A nanobody against a phytoplasma DUF2963 protein

The surface this nanobody covered on its target, a DUF2963 domain-containing protein from Candidatus Phytoplasma solani, was a stretch of beta strands and adjoining loops, with aromatic and other hydrophobic side chains interspersed with polar ones. Every structure and binding effect described here was computed, and none was measured.

Target sequence: MIEKEIFYLNKEKNKIDYIKEYDKETQKLFKIFYYCFDGKTIMFINEYDEETQMLIKETNYYFMKEKIHYISKYEYNKKLCINVKIKDIFFLLDGKTINYIKEYDKEEQRLIRYIKYYTNGQIECIQEYLTPETTCFPNTEPQILIKETFYRDDGKTIHLIKEYDKGDRGKDTLIKIIDEKVCCQCLLKYS

Starting nanobody: QVQLVESGGGLVQAGGSLRLSCTASGRTSSILFMAWFRQAPGKEREFLATVYLPDDSTYYMDSVKGRFTISRDKGKNTVYLQMDSLKPEDTAVYYCTAVSGGYGRLLYWGQGTQVTVSS

Co-folded model of the target and the binder:
């Protein structure tokens, strides 16, 4: 059972500012709809875990289009006593087709994986980044790309892998290329 | 924390033009929208125009569409409101706002700048 509380921008109560939704039995907040300043178009939606009351999901819409732009997902980090973002899912302008996904380390809030999709919904590229726990200079190092995997548009055939050295200066240095479809003498098995 | 600094208000004759500016400082990377509101004496605060920062798309209320233009300078975190063909009815305090996402909605307001349009 859901109970709604509506907040308005104006005294005439015809322009919505936000709507809170509560579980009627527990009286716990679980969802807030935030509206654009026109008072009728949703800007974004926040969802909360009823037990912990912590933010778990944010759905953001393309401006004035009622189409999803991105979804952010959060988890509670007990060591830091805060919610931390773990995932962003970005959509194309249709609000339905995934464009790319970003995944983050729970402990340090750093990007660890980026997944790009073809418009047909198949994986185009996966980028992998160095995790903070393996760095010599935690919290001060830039985001370091260590691997890229490129797929053909069937989402299954790998056609290129690039591997990078971490570099002393925090720069990515390309050290290895593997192309599984190219049989040529310039293809390195890195030996 | 975001801080908004407005400028450009003043006295102008009917039919004239003014350009307001609003510069955001602080933790600006999370800002999704910047917008202009106004409040005339004895009236409720009125939304005028907004820009969605990720793609620069804009939206105008009908009351100002065609006369007012919102724009921005990406390099300076600054939003402008160009106000043309001003009327005495446009006399108000004009406010800049910013909306941040993540961890709930964070809404920031400038202190406002007075615009007075004389007959």
């Amino acid at each position: 059972m859901i109970e709604k509380e509506i907040f308005y921008l104006n005294k005439e109560k015809n322009k919505i500012d936000y709507i809170k939704e509560y579980d009627k039995e527990t009286q716990k907040l679980f969802k807030i709809f935030y509206y654009c300043f026109d008072g009728k178009t949703i800007m974004f939606i926040n969802e909360y875990d009823e037990e912990t009351q912590m933010l778990i999901k944010e759905t953001n819409y393309y401006f004035m289009k009622e189409k999803i732009h991105y979804i952010s997902k959060y988890e509670y980090n007990k060591k830091l006593c805060i919610n931390v973002k773990i995932k962003d899912i970005f959509f194309l302008l249709d609000g339905k087709t995934i464009n790319y996904i970003k995944e983050y380390d729970k402990e340090e809030q750093r990007l660890i994986r980026y997944i790009k999709y073809y418009t047909n919904g198949q994986i185009e590229c996966i980028q992998e980044y160095l995790t903070p726990e393996t760095t010599c200079f935690p919290n001060t190092e830039p985001q370091i790309l260590i691997k890229e995997t490129f797929y053909r548009d069937d989402g299954k055939t790998i056609h290129l892998i690039k591997e990078y050295d971490k570099g002393d200066r925090g720069k990515d240095t390309l050290i290895k290329i593997i192309d599984e479809k190219v049989c040529c003498q310039c293809l390195l098995k890195y030996s | 924390q975001v801080q908004l600094v407005e400028s450009g208000g003043g006295l102008v004759q009917a039919g004239g033009s003014l350009r307001l500016s609003c510069t955001a400082s602080g933790r600006t990377s999370s800002i999704l929208f910047m917008a202009w509101f106004r409040q005339a004496p004895g009236k409720e605060r009125e939304f005028l125009a907004t820009v969605y920062l990720p793609d620069d798309s804009t939206y105008y209320m009908d009351s100002v569409k065609g006369r007012f233009t919102i724009s921005r300078d990406k390099g300076k975190n600054t939003v402008y409101l160009q106000m043309d063909s001003l009327k005495p009815e446009d006399t108000a305090v004009y406010y800049c706002t910013a909306v941040s996402g993540g961890y709930g909605r964070l809404l920031y307001w400038g202190q406002g700048t007075q615009v007075t349009v004389s007959s």

Numbering runs sequentially along each chain, with no antibody scheme applied, and all mutations were in the binder. At the start, binder Phe33, Thr50, Tyr52 and Tyr59 gathered around target Phe63. The target's Phe37 lay against the framework and CDR3, and binder Arg105 formed a salt bridge with target Asp17.

The first round combined L32H, A35V and L107R, and with these the binder was predicted to bind far worse. Ala35 and Leu107 had both rested on target Phe37, while Leu32 had only grazed target Asn60 and Tyr70. The variant could not be placed reliably on the target. Extra bulk or charge beside Phe37 may have been responsible, but no mutation could be singled out, and the starting design stayed the running best.

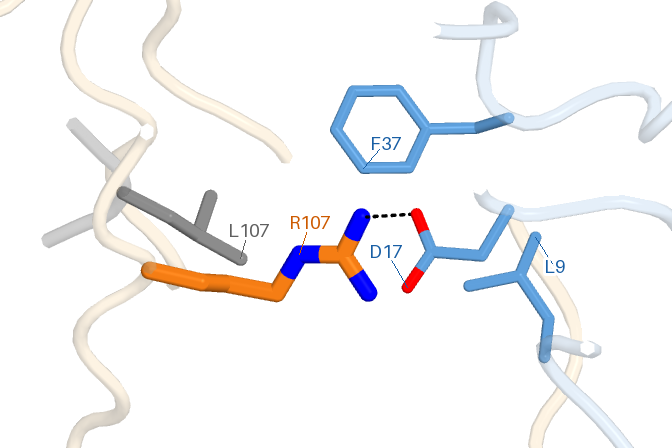
L107R is shown with target Leu9, Asp17 and Phe37; in the close-ups the old side chain is gray, the new one orange and the target's residues blue. Only one of the repeated predictions is pictured each time, with dashes for its possible hydrogen bonds; a bond that most other predictions lack is treated as absent in the text.

With L53I, G101K and G104E in place, the modelled binder engaged the target better than the running best did. In CDR3, Gly101 had hardly reached the target, whereas Lys101 lay along target Phe44, formed a salt bridge with Glu58 and hydrogen bonded to Asn60 and Tyr70. Glu104 made only light contacts, like the glycine before it, and position 53 in CDR2 had no lasting contact either way. The backbone of binder Tyr103 also gained hydrogen bonds to target Asn46 and Tyr48. Filling the space at 101 seemed the likeliest source of the gain, and all three mutations were carried forward.

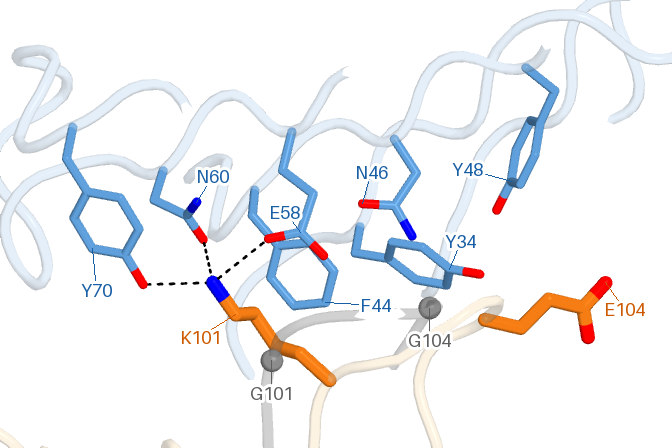
G101K and G104E are shown with target Tyr34, Phe44, Asn46, Tyr48, Glu58, Asn60 and Tyr70.

Next came F33L, P54V and D56G, and the computed verdict was a gain. In CDR1, Leu33 kept the phenylalanine's contacts with target Met43 and Phe63 and added Phe37. Val54 brushed target His69, which the proline had not, and position 56 remained out of contact. Nearby, binder Tyr52 gained a hydrogen bond to the backbone of target Tyr61, and binder Asp55 one to His69. Replacing a proline and adding a glycine may have let CDR2 settle more closely. All three were kept.

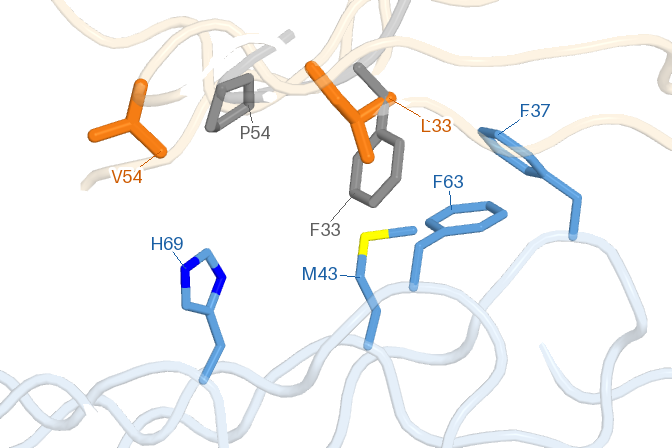
F33L and P54V are shown with target Phe37, Met43, Phe63 and His69.

With S29F, the predicted association seemed to hold. Neither serine nor phenylalanine at this CDR1 position made a persistent contact, so the ring apparently had nothing to bury itself against. It was not retained.

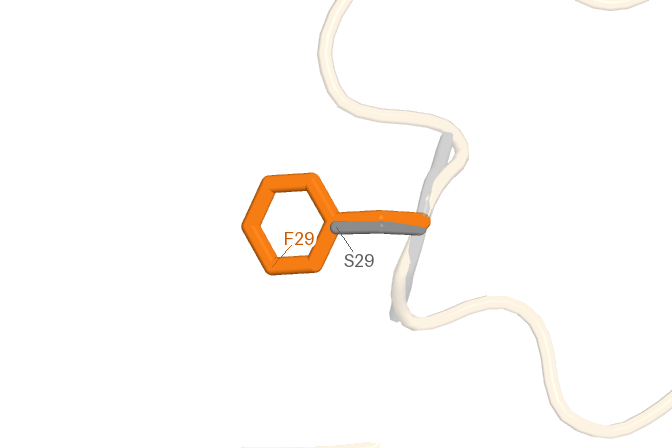
S29F is shown with no target residue near enough to draw.

Introduced together, D55K, Y103L and R105P gave a predicted affinity that was severely compromised. Lys55 lost the aspartate's hydrogen bond to target His69. Tyr103 had lain against target Tyr48 and Gln53 and bonded to the Gln53 backbone, but leucine kept only a main-chain bond to Tyr48. Pro105 still touched target Tyr34 and Phe44 but, lacking both a charge and an amide hydrogen, lost the Asp17 salt bridge and the backbone bond to Tyr34. Any of these polar losses could have mattered, and the set was dropped.

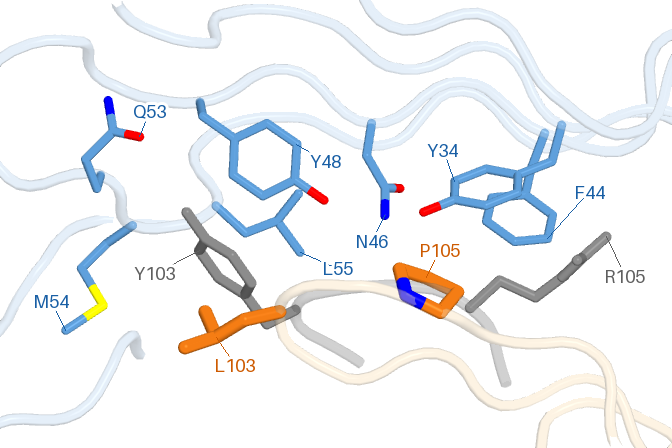
Y103L and R105P are shown with target Tyr34, Phe44, Asn46, Tyr48 and Gln53.

When D55E, Y59V and Y103D were made, the binder was expected to bind far worse. Glu55 still bonded to target His69 and also reached target Tyr100 and Phe90. However, Val59 in CDR2 left target Phe63 and Met64 for Tyr62 and Lys65, and Asp103 held none of the tyrosine's contacts. The whole nanobody shifted, suggesting that one or both tyrosines had helped fix its position. The running best stood.

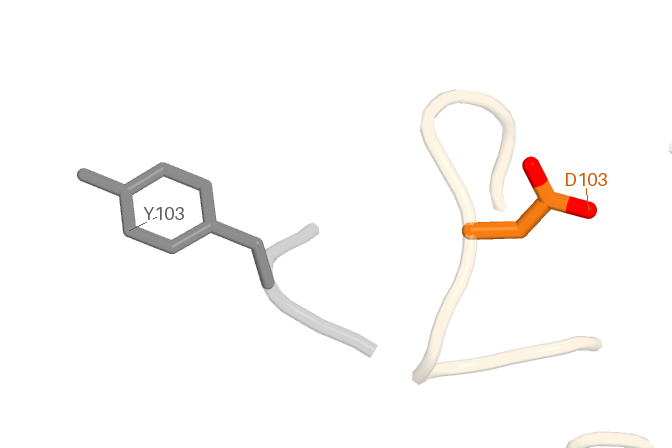
Y103D is shown with the old binder laid onto the new pose and no target residue near enough to draw.

With Y52S, Y59R and V99I in place, predicted engagement was much weaker than for the running best. Both tyrosines had leaned on target Phe63, and Val99 in CDR3 on target Phe37 and Met43. No trustworthy complex emerged, so the new contacts were unknown. Stripping the rings from around Phe63 was a plausible cause, as was crowding at 99, and nothing was kept.

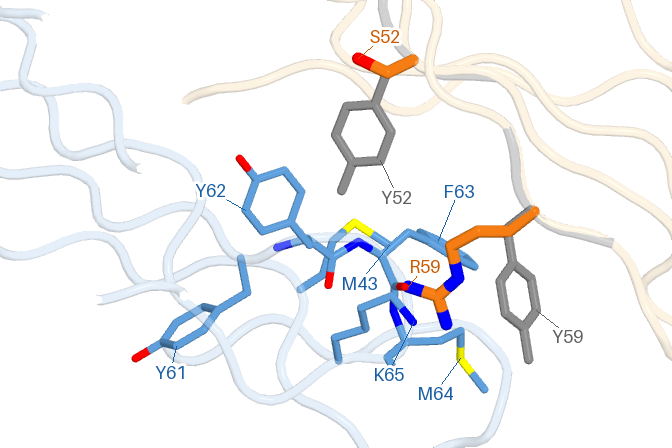
Y52S and Y59R are shown with the variant laid onto the earlier pose, beside target Tyr61, Tyr62, Phe63 and Met64.

The following round tried Y59L, Y103R and L107I, and the computed verdict was a heavy loss. Leu59 gave up target Phe63 and Met64 for Lys65. Arg103 only skimmed target Leu29, Ile32, Tyr34 and Tyr48, without the tyrosine's hydrogen bonds. Ile107 made fuller contact than leucine had, with target Cys36, Phe37 and Met43, but the nanobody shifted, as it had when the same tyrosines were last replaced together. This variant too was set aside.

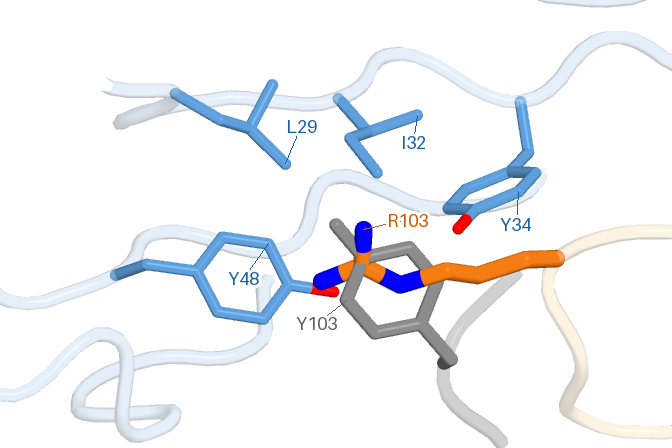
Y103R is shown with the old binder laid onto the new pose, beside target Leu29, Ile32, Tyr34 and Tyr48.

With K101N, the modelled association seemed to improve. Asparagine gave up the lysine's salt bridge to target Glu58 and its bond to Tyr70, but stayed against Phe44 and hydrogen bonded to both Asn46 and Glu58. This mutation came alone, so the gain was its own. A short amide that both donates and accepts hydrogen bonds probably fitted this spot better than a long, flexible cation. It joined the running best.

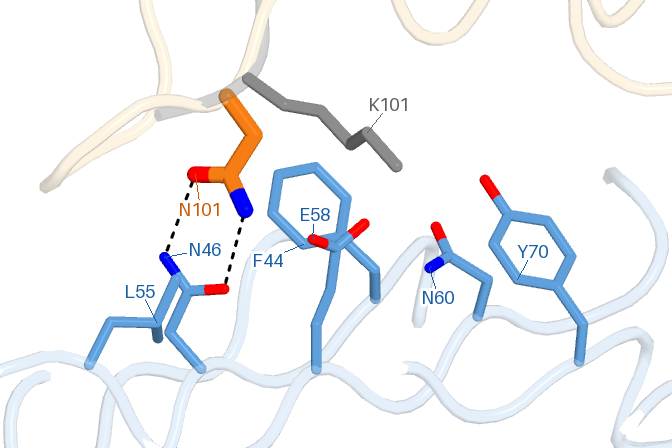
K101N is shown with target Phe44, Asn46, Glu58, Asn60 and Tyr70.

Introduced alone, L33M gave a reduced predicted affinity. Leu33 by then rested only on target Phe63, and methionine traded that for Phe37 and Met43. Binder Phe47 also lost Phe63, while Tyr52 and Val54 lost contact with target His69 and Tyr70, respectively. The longer chain seemed to favor the Phe37 side of the site at the expense of the CDR2 side, and leucine stayed.

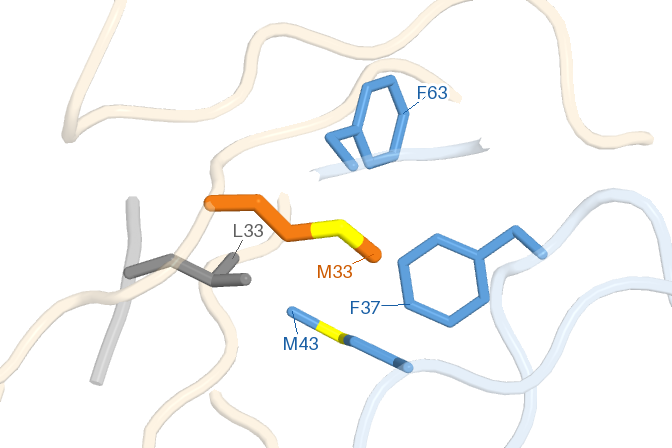
L33M is shown with target Phe37, Met43 and Phe63.

If T50V, Y59W and E104M were made, the binder was predicted to bind about equally well. Val50 touched target Phe63 as the similarly shaped threonine had, and Trp59 covered Phe63 and Met64 like the tyrosine. Met104 kept the contact with target Ile32 but lost a salt bridge that Glu104 had by then formed with target Lys20. That bridge was either dispensable or offset by the other changes. The running best was unchanged.

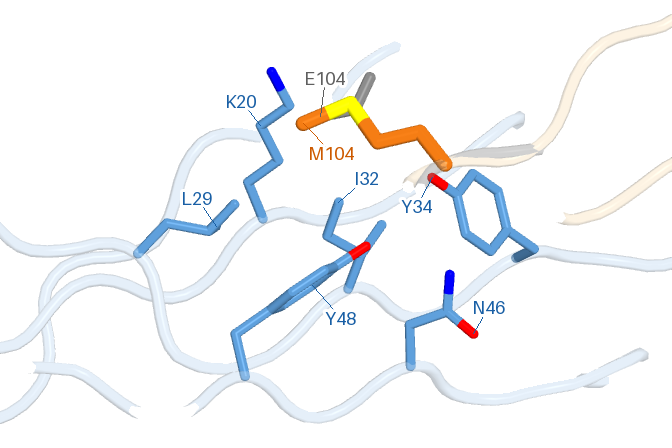
E104M is shown with target Lys20, Leu29, Ile32 and Tyr34.

With L32D, T50I and Y59H in place, the target was engaged far less well than by the running best, according to the prediction. Leu32 had come to rest on target Phe44, and aspartate replaced that hydrophobic contact with a negative charge close to target Glu58. Ile50 and His59 both still met target Phe63, although the smaller histidine lost Met64. Charge repulsion was the most obvious suspect, though it was not tested alone. The set was discarded.

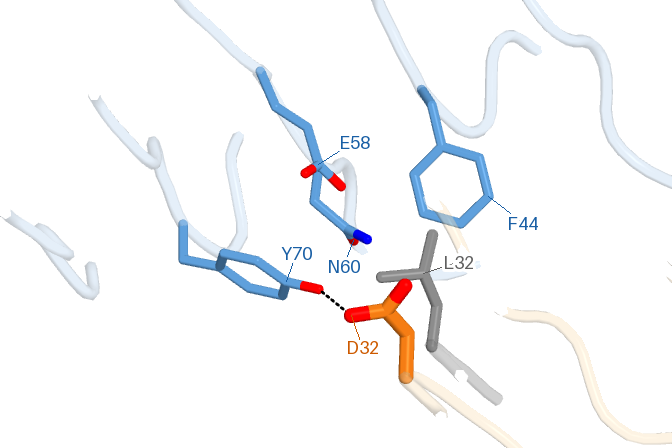
L32D is shown with target Phe44, Glu58, Asn60 and Tyr70.

For Y52R, S57H and V99L, the computed verdict was a large loss. Tyr52 had bonded to the backbone of target Tyr61 while lying against Phe63 and His69, whereas Ser57 and Val99 had made only glancing contacts. The variant found no dependable placement. Losing the tyrosine seemed the likelier cause, but both of its replacements had come with a larger residue at 99, so the effects could not be separated. None was adopted.

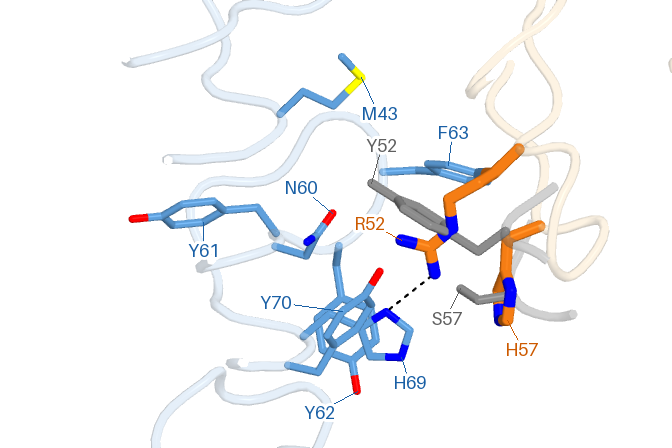
Y52R and S57H are shown with target Tyr61, Tyr62, Phe63 and His69.

With L32Y, L33Y and R105K, the predicted association seemed to deteriorate sharply. The tyrosines actually added contacts, Tyr32 with target Asn60 and Tyr70, and Tyr33 with target Met43. Lys105 stayed against target Tyr34 and Phe44 but lost the Asp17 salt bridge and the backbone bond to Tyr34, and binder Glu104 lost target Lys20 and Ile32. Positive charge alone apparently did not replace the arginine's reach and geometry, though the bulkier CDR1 may have contributed. The running best remained.

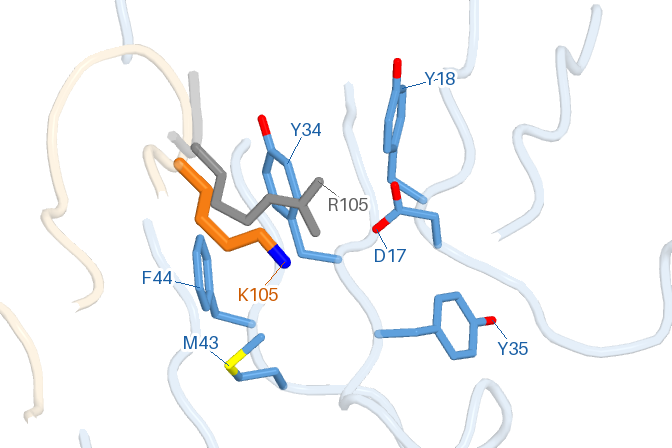
R105K is shown with target Asp17, Tyr34 and Phe44.

Introduced into the binder, V54I, N101K and L106E gave a lower predicted affinity. Ile54 kept target Phe90 but lost Tyr70, and position 106 made no lasting contact with either side chain. Lys101 recovered its salt bridge to target Glu58 and its bond to Tyr70 but lost the bond to Asn46. The result agreed with the earlier preference for asparagine, and these mutations were left out.

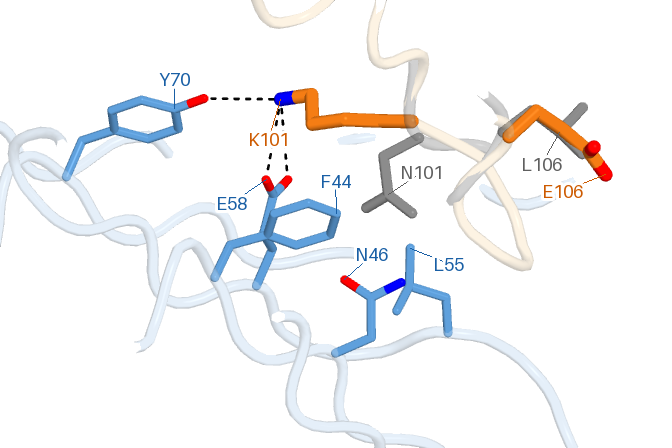
N101K and L106E are shown with target Phe44, Asn46, Glu58 and Tyr70.

The best design overall was the one reached with K101N. Relative to the start it carried F33L, L53I, P54V, D56G, G101N and G104E, and it was predicted to bind far better, with a confidently modelled interface.

Final nanobody: QVQLVESGGGLVQAGGSLRLSCTASGRTSSILLMAWFRQAPGKEREFLATVYIVDGSTYYMDSVKGRFTISRDKGKNTVYLQMDSLKPEDTAVYYCTAVSNGYERLLYWGQGTQVTVSS

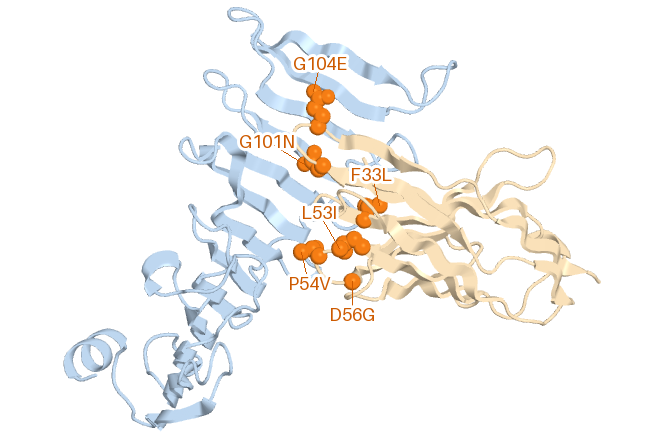
The whole final complex is shown with the target pale blue, the binder pale orange and the side chains that differ from the start as orange spheres.

The predictions favored a binder that enclosed target Phe63 and Phe37 with hydrophobic side chains. That meant leucine over methionine at binder position 33, framework phenylalanines at 37 and 47, threonine or valine at 50, tyrosine at 52, and a large aromatic, tyrosine or tryptophan, at 59. Beside these, binder Val54 covered target Tyr70 and Phe90, and binder Asp55 bonded to target His69.

Along the strands, the predictions favored precise polar contacts from CDR3: Asn101 to target Asn46 and Glu58, Tyr103 to target Tyr48 and Gln53, and Arg105 to target Asp17 and Tyr34. Position 104 appeared more tolerant, and a ring at 29 added nothing. The changes to avoid were an acid at 32 near target Glu58, replacement of Tyr52, Tyr103 or Arg105, loss of the large ring at 59, and perhaps extra bulk at 35 or 99. Those warnings all came from combined mutations, so they were less certain than the preferences at 33 and 101, which were tested singly.